Biochemist: One aspartate of the target takes a hydrogen bond from a binder tryptophan that otherwise lies among mostly hydrophobic neighbours. The target is 2,4-dihydroxyhept-2-ene-1,7-dioic acid aldolase from Synergistales, and its partner is a 63-residue minibinder.

Target: MANMKERLRNGEALIGTFAVVPSTDSIEILALGGFDFAVLDREHGPHSVEKLQDMVRVAQLHEMGTLVRVPENCEKEILWALDTGADGVLVPMIETASDAANAVKASKYAPIGHRGVALVRSSRYGSLEISSYLNKANEDTFVALQCENTKGLANLEEIASTPGVDMIFFGPFDMSASLGIPGKVDDPKVRDAAARVLDVCKKFGKAAGTFATSADGAARYIKEGFNAVGLGIEAAIYLNAVTSLVKAAKDEAKK

Starting binder: MSREEYLELFLRWFMRMFERDLRMLRRWARENGVSEEEFEERKREMVRNYRAIYREQLGDYLS

This is the structural model for those sequences.
């Protein structure tokens, strides 16, 4: 089955979600529900590396893509995320071309970068022919960089044109705060920033991703040209669904 | 996993996002020469806006 990178190149629009529940059952349900990818969130979520690896394994059984959101642009965090076998990383707070280059070099093996080689899950514990693995990993590993503040937006062409970058991921809430209007994600200033991300990604042949809180919002972003949308947060989706079901039953029982 | 544990995971995620965005608002205030009084006014508006987003995200749960 085609990986995320191949699916995006084929022109598919992907719908994923942010996963904060450290449960393999939860990941399996997300995949069965039809999400194209999950962002396994270590920036704002609680995942240990050990649990993360189990969740990646389950997602792969269901051919659901996996991006690990690392807590920062740190070589070790990126290494640990990718060693699980995840499809790629989502790196926050990218503001400069140097930041973009550092993220790429941490994600790729020599000669492209300096990711450390180990006998871990991503290399199938040494069962793969090593030079074939290294070459394949360098081709396949997905590097997504967050554009979430005005400095990153101002430098976006240099960031997006960096070799090895696959996606610019627009953060509308973070951008609104960076513009002095926190939470006003429909404000023309925030929408103009999103449009700039789309224009730059098109110019340099990169995918554009973003975050949405509703199905209508996600659909709007896709119609505007975003290639991937992280839709909601799994914990909230689950709480709302269960609560709605129980409330509906209780309301009906009172009739 | 209990309802309380799911809520805690969402609250942790939401509060970390809020704290990140508050730091960005502080950075914006410094870069634009904004007084402490205006920063505090914008912070209060941020709290109102993010509380509305929180309630929207958990709307059925909070109803």
């Amino acid at each position: 089955m085609a990986n995320m990178k191949e699916r995006l190149r084929n022109g598919e629009a992907l719908i994923g979600t942010f996963a904060v529940v450290p449960s393999t059952d939860s990941i399996e349900i997300l995949a069965l529900g039809g999400f194209d990818f999950a962002v396994l969130d270590r920036e704002h979520g609680p995942h240990s590396v050990e649990k993360l690896q189990d969740m990646v394994r389950v997602a792969q059984l269901h051919e659901m893509g996996t991006l690990v959101r690392v807590p920062e642009n740190c070589e070790k965090e990126i290494l640990w995320a990718l060693d699980t076998g995840a499809d790629g990383v989502l790196v926050p707070m990218i503001e400069t071309a140097s930041d973009a280059a550092n993220a790429v070099k941490a994600s790729k093996y020599a000669p492209i970068g300096h990711r450390g080689v180990a006998l871990v899950r991503s290399s199938r514990y040494g069962s793969l022919e090593i030079s074939s693995y290294l070459n394949k990993a360098n081709e396949d590993t997905f590097v997504a960089l967050q554009c979430e503040n005005t400095k990153g937006l101002a430098n976006l062409e240099e960031i997006a044109s960096t070799p090895g970058v696959d996606m610019i991921f627009f953060g509308p809430f973070d951008m609104s705060a960076s513009l002095g209007i926190p939470g006003k994600v429909d404000d023309p200033k925030v929408r103009d920033a999103a449009a700039r991300v789309l224009d730059v990604c098109k110019k340099f042949g990169k995918a554009a991703g973003t975050f949405a809180t509703s199905a209508d919002g996600a659909a709007r972003y896709i119609k505007e040209g975003f290639n991937a949308v992280g839709l909601g947060i799994e914990a909230a989706i689950y709480l709302n669904a269960v609560t709605s079901l129980v409330k509906a039953a209780k309301d009906e029982a009172k009739k | 996993m209990s309802r309380e544990e799911y809520l805690e995971l969402f609250l942790r995620w939401f509060m970390r996002m809020f704290e990140r965005d508050l730091r960005m608002l502080r950075r914006w205030a410094r870069e634009n020469g904004v007084s402490e009084e205006e920063f505090e006014e914008r912070k209060r508006e941020m709290v109102r806006n993010y509380r509305a987003i929180y309630r929207e995200q958990l709307g059925d749960y909070l109803s």

Structural biologist: That pair is target Asp41 and binder Trp13, on the first of two binder helices, which are followed by a short tail. All structures and binding effects here are computed predictions, not laboratory measurements. Each step mutates the reference, meaning the best design so far.

Biochemist: True or false: with M1H, F10K, E45R and S63M, the binder no longer binds as well as the start.

Structural biologist: True, it is predicted to bind far less well, with no reliable pose. Binder Phe10 lies against target Ile233 and Ala236, and binder Glu45 pairs with target Lys184. Burying a lysine or facing like charges could each hurt, but neither is isolated.

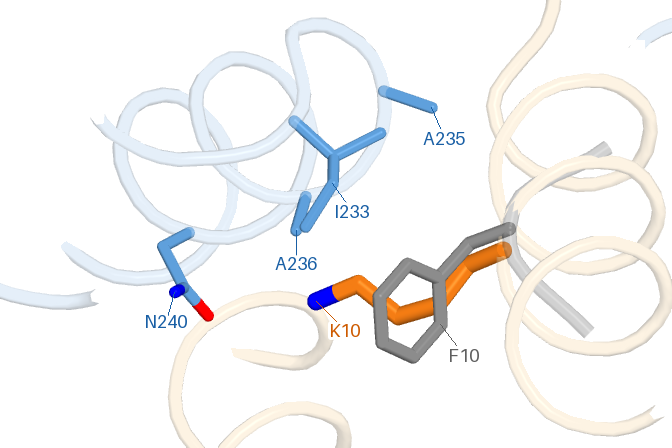
F10K, with the old side chain gray, the new one orange, and target Ile233, Ala235, Ala236 and Asn240 blue. Dashes in these pictures mark polar contacts in a single prediction; the discussion ignores those that don't recur across predictions.

Biochemist: How does M46I change affinity for the target?

Structural biologist: It probably lowers it sharply; the prediction cannot place the binder with confidence. Met46, on the binder's second helix, rests on target Pro182. Shorter, beta-branched isoleucine may be unable to reproduce that fit.

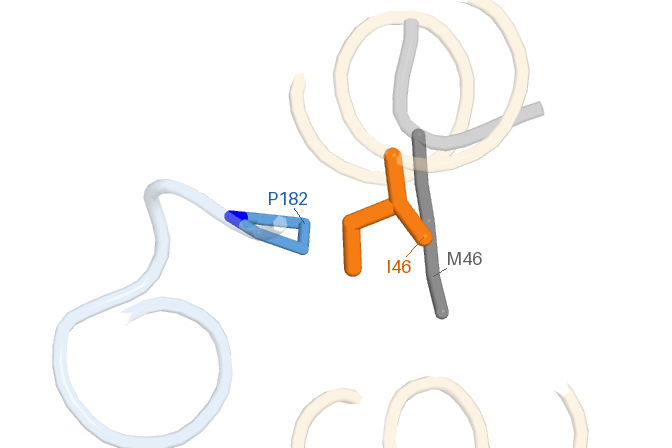
M46I beside target Pro182.

Biochemist: How would R16G and D60L change engagement with the target?

Structural biologist: They strengthen predicted engagement, giving a new reference. Gly16 only grazes target His44, where arginine packed, and Leu60 drops the tail's hydrogen bonds to target Asn240 and Ser244. However, binder Arg12 gains a bond to the backbone of target Gly45, and Trp13 reaches target Phe18. Perhaps the first helix settles better without the bulky arginine.

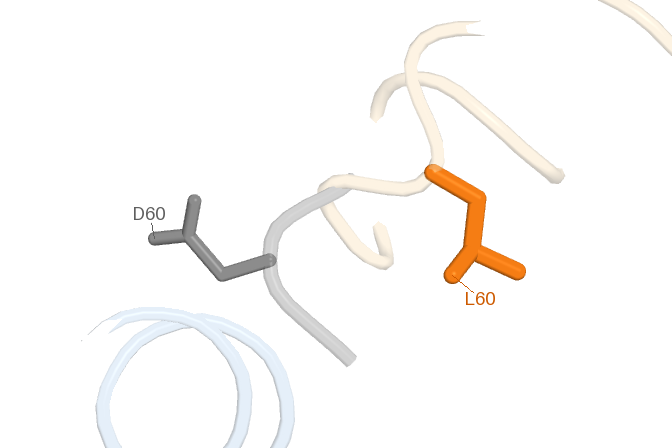
D60L, with no target residue near enough to draw.

Biochemist: I would like to know how Q57V compares with the reference in affinity.

Structural biologist: It is predicted to fall short. Valine still touches target Thr213, but loses Gln57's hydrogen bond to that residue's backbone, along with a backbone bond to target Asn240. The end of the second helix seems to benefit from a long polar side chain.

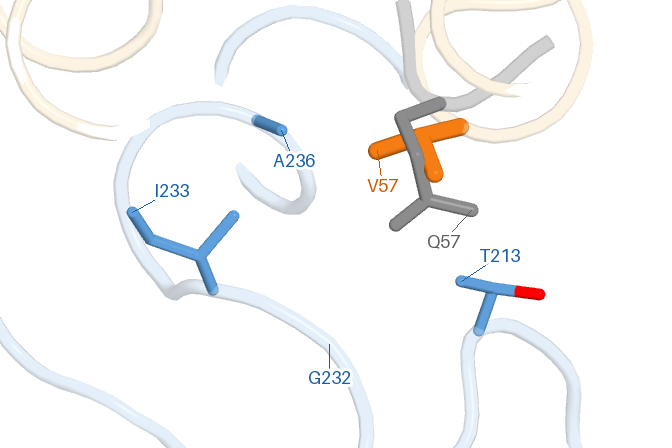
Q57V near target Thr213, Gly232, Ile233 and Ala236.

Biochemist: True or false: L7Y, G16Y, M17V and R20E leave the binder weaker than the reference.

Structural biologist: True, far weaker in the prediction. None of the new residues holds a lasting contact. Binder Arg20 loses its salt bridges to target Glu43 and Glu148, which would presumably repel a glutamate. Packing on target Leu239 and Phe173 by binder positions 7 and 17 also goes, so the blame may be shared.

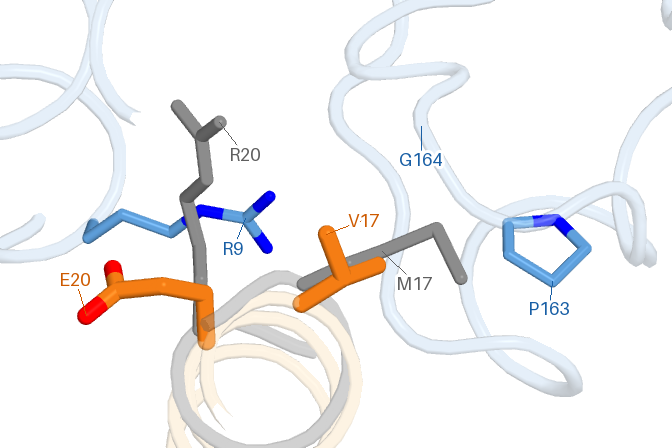
R20E and M17V, with target Arg9, Pro163 and Gly164.

Biochemist: How do R20P, Y50Q, Q57E and L58T change affinity?

Structural biologist: They are expected to lower it greatly, and no dependable pose emerges. Proline removes Arg20's charge and tends to break helices. The binder also gives up Tyr50's ring against target Pro182 and Leu58's hydrophobic bulk against target Ala236 and Leu239. These effects cannot be separated.

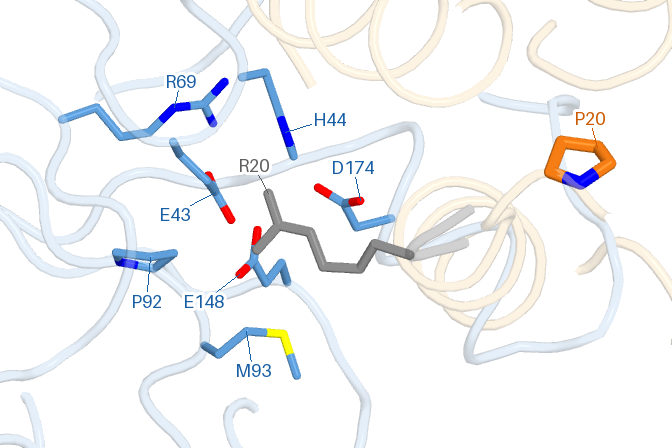
R20P among target Glu43, His44, Arg69, Met93 and Glu148.

Biochemist: How would R3A change engagement?

Structural biologist: It strengthens modelled engagement and is carried forward. Both arginine and alanine only brush target Leu239 from the start of the first helix, so local contacts explain little. Elsewhere, binder Leu9, Leu60 and Tyr61 gain packing on target Val20, Lys247 and Leu239 respectively, while binder Leu58 leaves Leu239, suggesting a small repositioning.

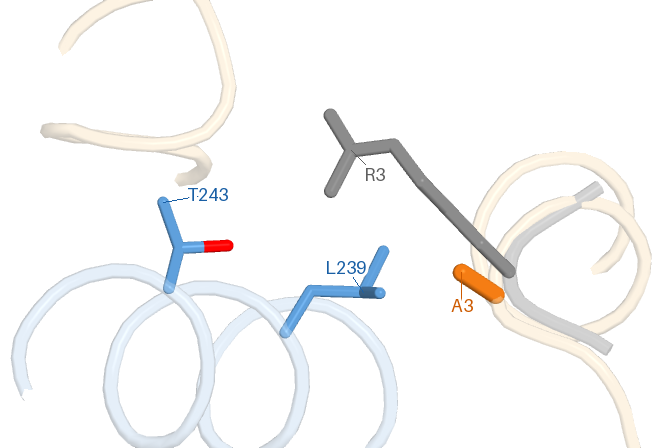
R3A near target Leu239 and Thr243.

Biochemist: How does the M24Y variant compare with the reference?

Structural biologist: It outperforms the reference in predicted affinity and replaces it. On the first helix, Met24 touches target Met93, Ala177 and Ser178. Tyrosine gives up Met93, keeps the other two, reaches target Asp174, and hydrogen-bonds to target Glu148 and Asn149. A ring tipped with a hydroxyl plausibly suits this polar patch better than methionine.

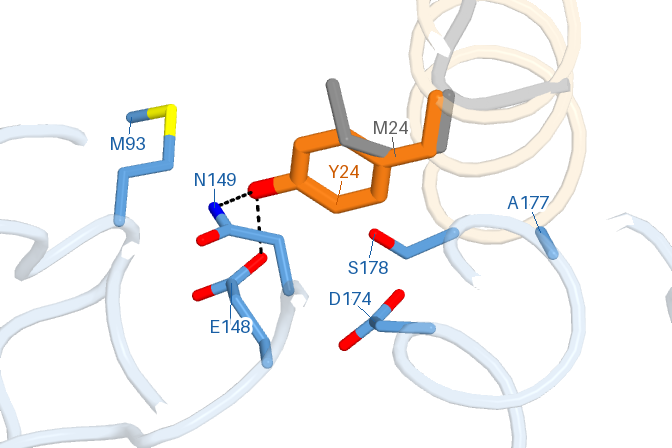
M24Y among target Met93, Glu148, Asn149, Asp174, Ala177 and Ser178.

Biochemist: True or false: with L60D, the binder no longer binds as well.

Structural biologist: False; it is predicted to bind about as well, and the reference keeps leucine. Both tail residues lie against target Thr243, Ser244 and Lys247. Aspartate adds a hydrogen bond to Ser244 and a backbone bond to target Asn240, perhaps only repaying the cost of shedding water.

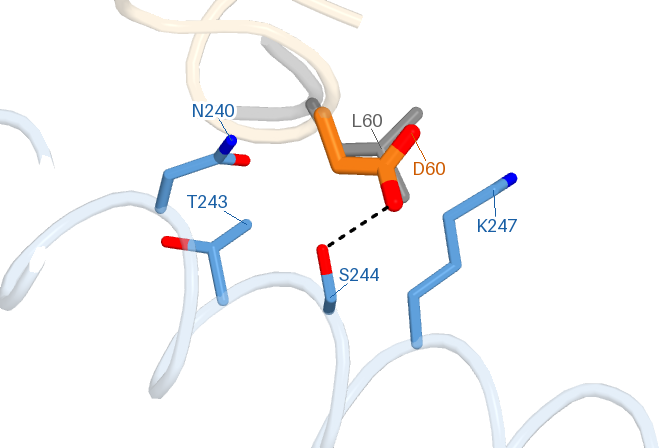
L60D beside target Asn240, Thr243, Ser244 and Lys247.

Biochemist: What do L9V and L25I do to affinity?

Structural biologist: They probably lower it, by the prediction. Binder Leu9 spans target Val20, Val21, Pro22 and Pro46, whereas valine reaches only Val20. Binder Trp13 also slips off target Phe18 and Phe211. Ile25 retains its hold on target Gly180 and Pro182, so the shortening at position 9 is the likelier cause, though unproven.

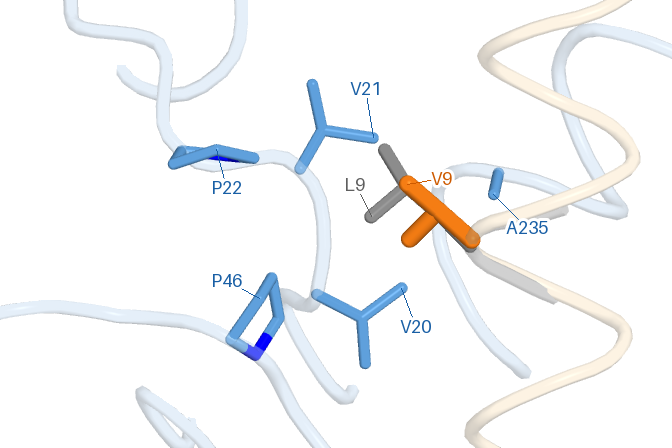
L9V against target Val20, Val21, Pro22 and Pro46.

Biochemist: How would Y6F, L7I, N49H and L60F change engagement?

Structural biologist: They weaken computed engagement severely. His49 loses asparagine's hydrogen bond to the backbone of target Pro182, leaning instead on target Gly183 and Lys184, and binder Leu9 parts from target Pro22. Phe60 lets go of target Lys247. Yet Phe6 keeps tyrosine's partners and Ile7 meets target Leu239, so the contacts hardly explain so large a drop.

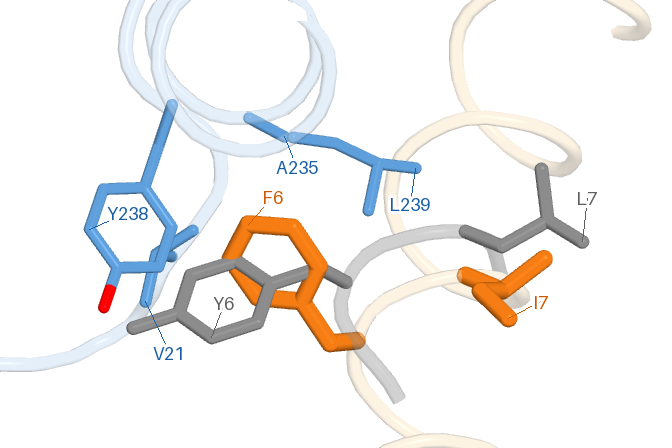
Y6F and L7I near target Val21, Ala235, Tyr238 and Leu239.

Biochemist: Where does M17R stand against the reference?

Structural biologist: Its predicted affinity falls short. Met17, midway along the first helix, lies on target Phe173. Arginine abandons that ring and merely skims target His44 and Asp174, apparently trading hydrophobic contact for a charge without a firm partner. Binder Gln57 also loses its bond to target Thr213.

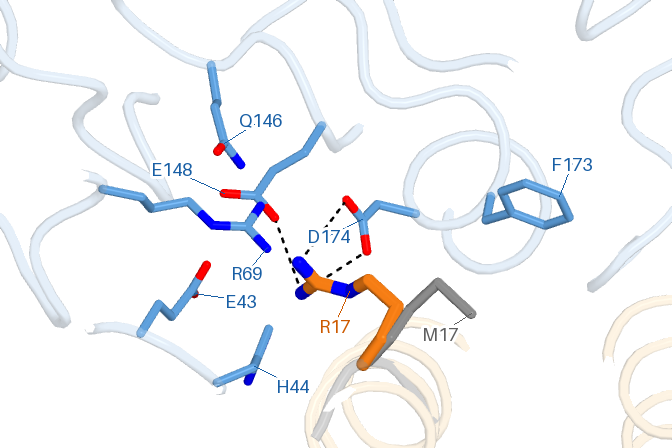
M17R with target Glu43, His44, Phe173 and Asp174.

Biochemist: True or false: E45I makes the binder bind less well.

Structural biologist: False; modelled binding is about the same, and Glu45 stays. Isoleucine forfeits the salt bridge from the second helix to target Lys184 and finds no replacement. That bridge seems to contribute little, as is common for ion pairs near water.

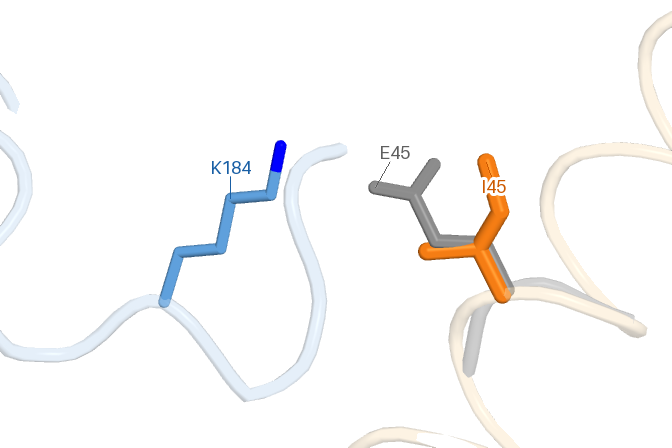
E45I beside target Lys184.

Biochemist: How do L7F, D21E, R27L and E56T change affinity?

Structural biologist: They are expected to lower it. Leu27 loses arginine's salt bridge to target Glu95. Glu21 keeps a negative charge near target Asp174 and extends to target Phe173, which loses binder Met17's packing and Tyr50's hydrogen bond. Phe7 settling on target Leu239 and Thr56 bonding to target Asn240 apparently fail to compensate.

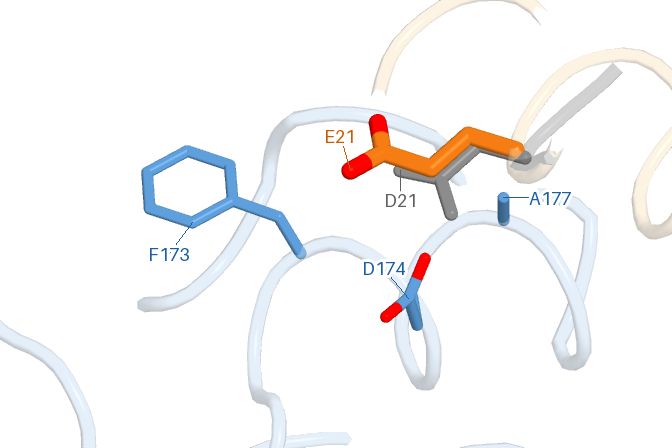
D21E near target Phe173, Asp174 and Ala177.

Biochemist: How would A3L, L7P, L58R and L60K change engagement?

Structural biologist: They greatly weaken predicted engagement. Arg58 touches target Leu239 in place of Ala236, Lys60 holds no stable contact, and binder Tyr6 and Tyr61 both leave Leu239. Proline may distort the first helix, and added positive charge may sit poorly near target Lys247, but no single cause is established.

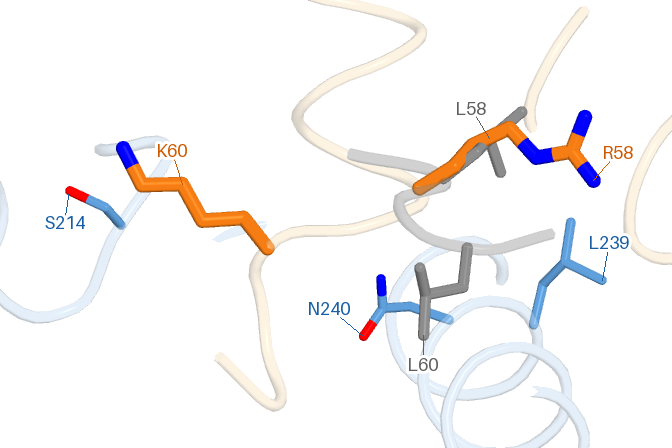
L60K and L58R with target Ser214, Leu239 and Asn240.

Biochemist: I would like to know how the variant with Y6F, F10Y, L25F and R27A compares.

Structural biologist: It falls below the reference in computed affinity. The new aromatic residues keep their predecessors' partners, but Ala27 cannot pair with target Glu95. Hydrogen bonds from binder Tyr24, Arg42 and Asn49 to target Asn149, Gly180 and Pro182 also vanish. Others form, though they seem not to offset these polar losses.

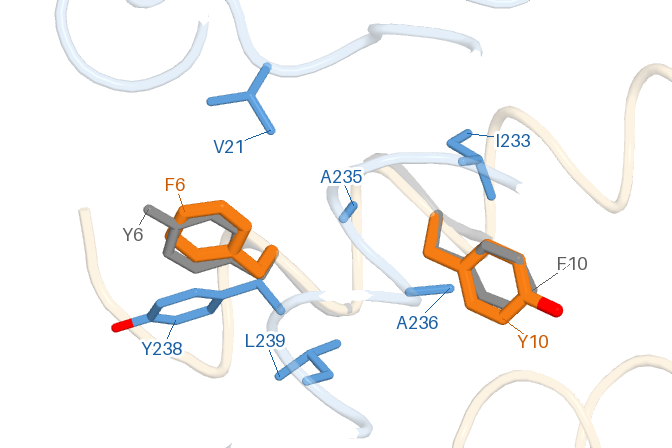
Y6F and F10Y against target Val21, Ile233, Ala236, Tyr238 and Leu239.

Biochemist: True or false: with L11E, D21S, I53V and L60D, the binder no longer matches the reference's binding strength.

Structural biologist: False; it is predicted to bind better, and becomes the reference. Ser21 hydrogen-bonds to target Asp174, where Asp21 presented a like charge. Val53 stays on target Phe173, Glu11 makes no lasting contact, and Asp60 bonds to target Asn240 and Ser244. L60D alone changes little, so relief of repulsion is a plausible explanation, though D21S is not isolated.

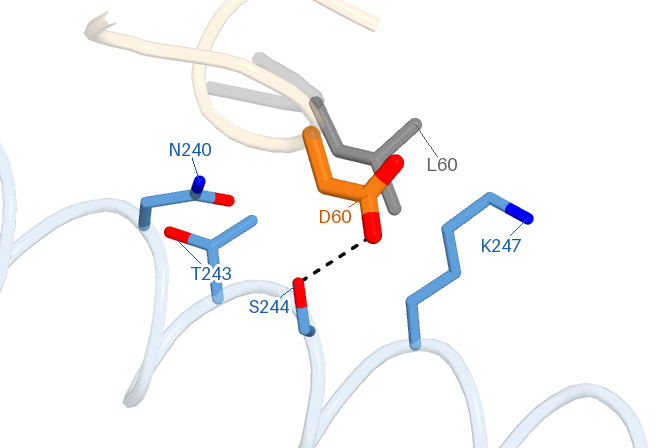
L60D with target Asn240, Thr243, Ser244 and Lys247.

Biochemist: How does M17Y change affinity?

Structural biologist: The prediction is that it lowers it. Tyrosine still meets target Phe173, while binder Arg20 loses its packing on target Asp174. The contacts explain little, but a rigid ring may fit less comfortably than flexible methionine.

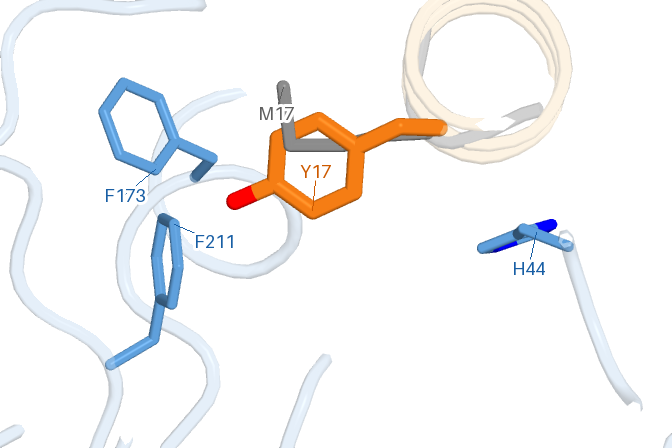
M17Y among target His44, Phe173 and Phe211.

Biochemist: Which design is best overall?

Structural biologist: The one carrying R3A, L11E, R16G, D21S, M24Y and I53V, with Asp60 restored. It is predicted to bind far better than the start, with a confidently modelled interface.

Its sequence: MSAEEYLELFERWFMGMFERSLRYLRRWARENGVSEEEFEERKREMVRNYRAVYREQLGDYLS

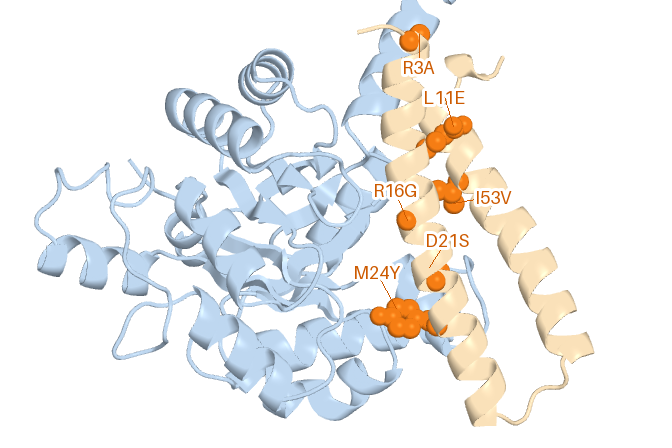
The final complex, with the target pale blue, the binder pale orange, and side chains that differ from the start as orange spheres.

Biochemist: What does this target want from a binder?

Structural biologist: The predictions favor large hydrophobic side chains early in the first helix. Binder Tyr6, Leu9, Phe10 and Trp13 cover the target surface around Val20, Val21, Ile233 and Leu239, with Trp13 also bonding to target Asp41. At binder position 17, beside target Phe173, methionine beats arginine and tyrosine.

Further along, the target turns acidic, and the favored binder complements it: Arg20 for target Glu43 and Glu148, Ser21 for Asp174, Tyr24 for Glu148 and Asn149, and Arg27 for Glu95. Of these, only Tyr24 is supported by a single mutation. On the second helix, the predictions favor Met46 against target Pro182 and Gln57 bonding to target Thr213, so avoid isoleucine and valine at those respective positions.

Small residues appear to suit binder positions 3 and 16, while 45 tolerates isoleucine and 60 takes leucine or aspartate. More tentatively, the grouped mutations argue against shortening Leu9, putting proline in a helix, placing charges on hydrophobic patches, or facing the target's acids with more acid.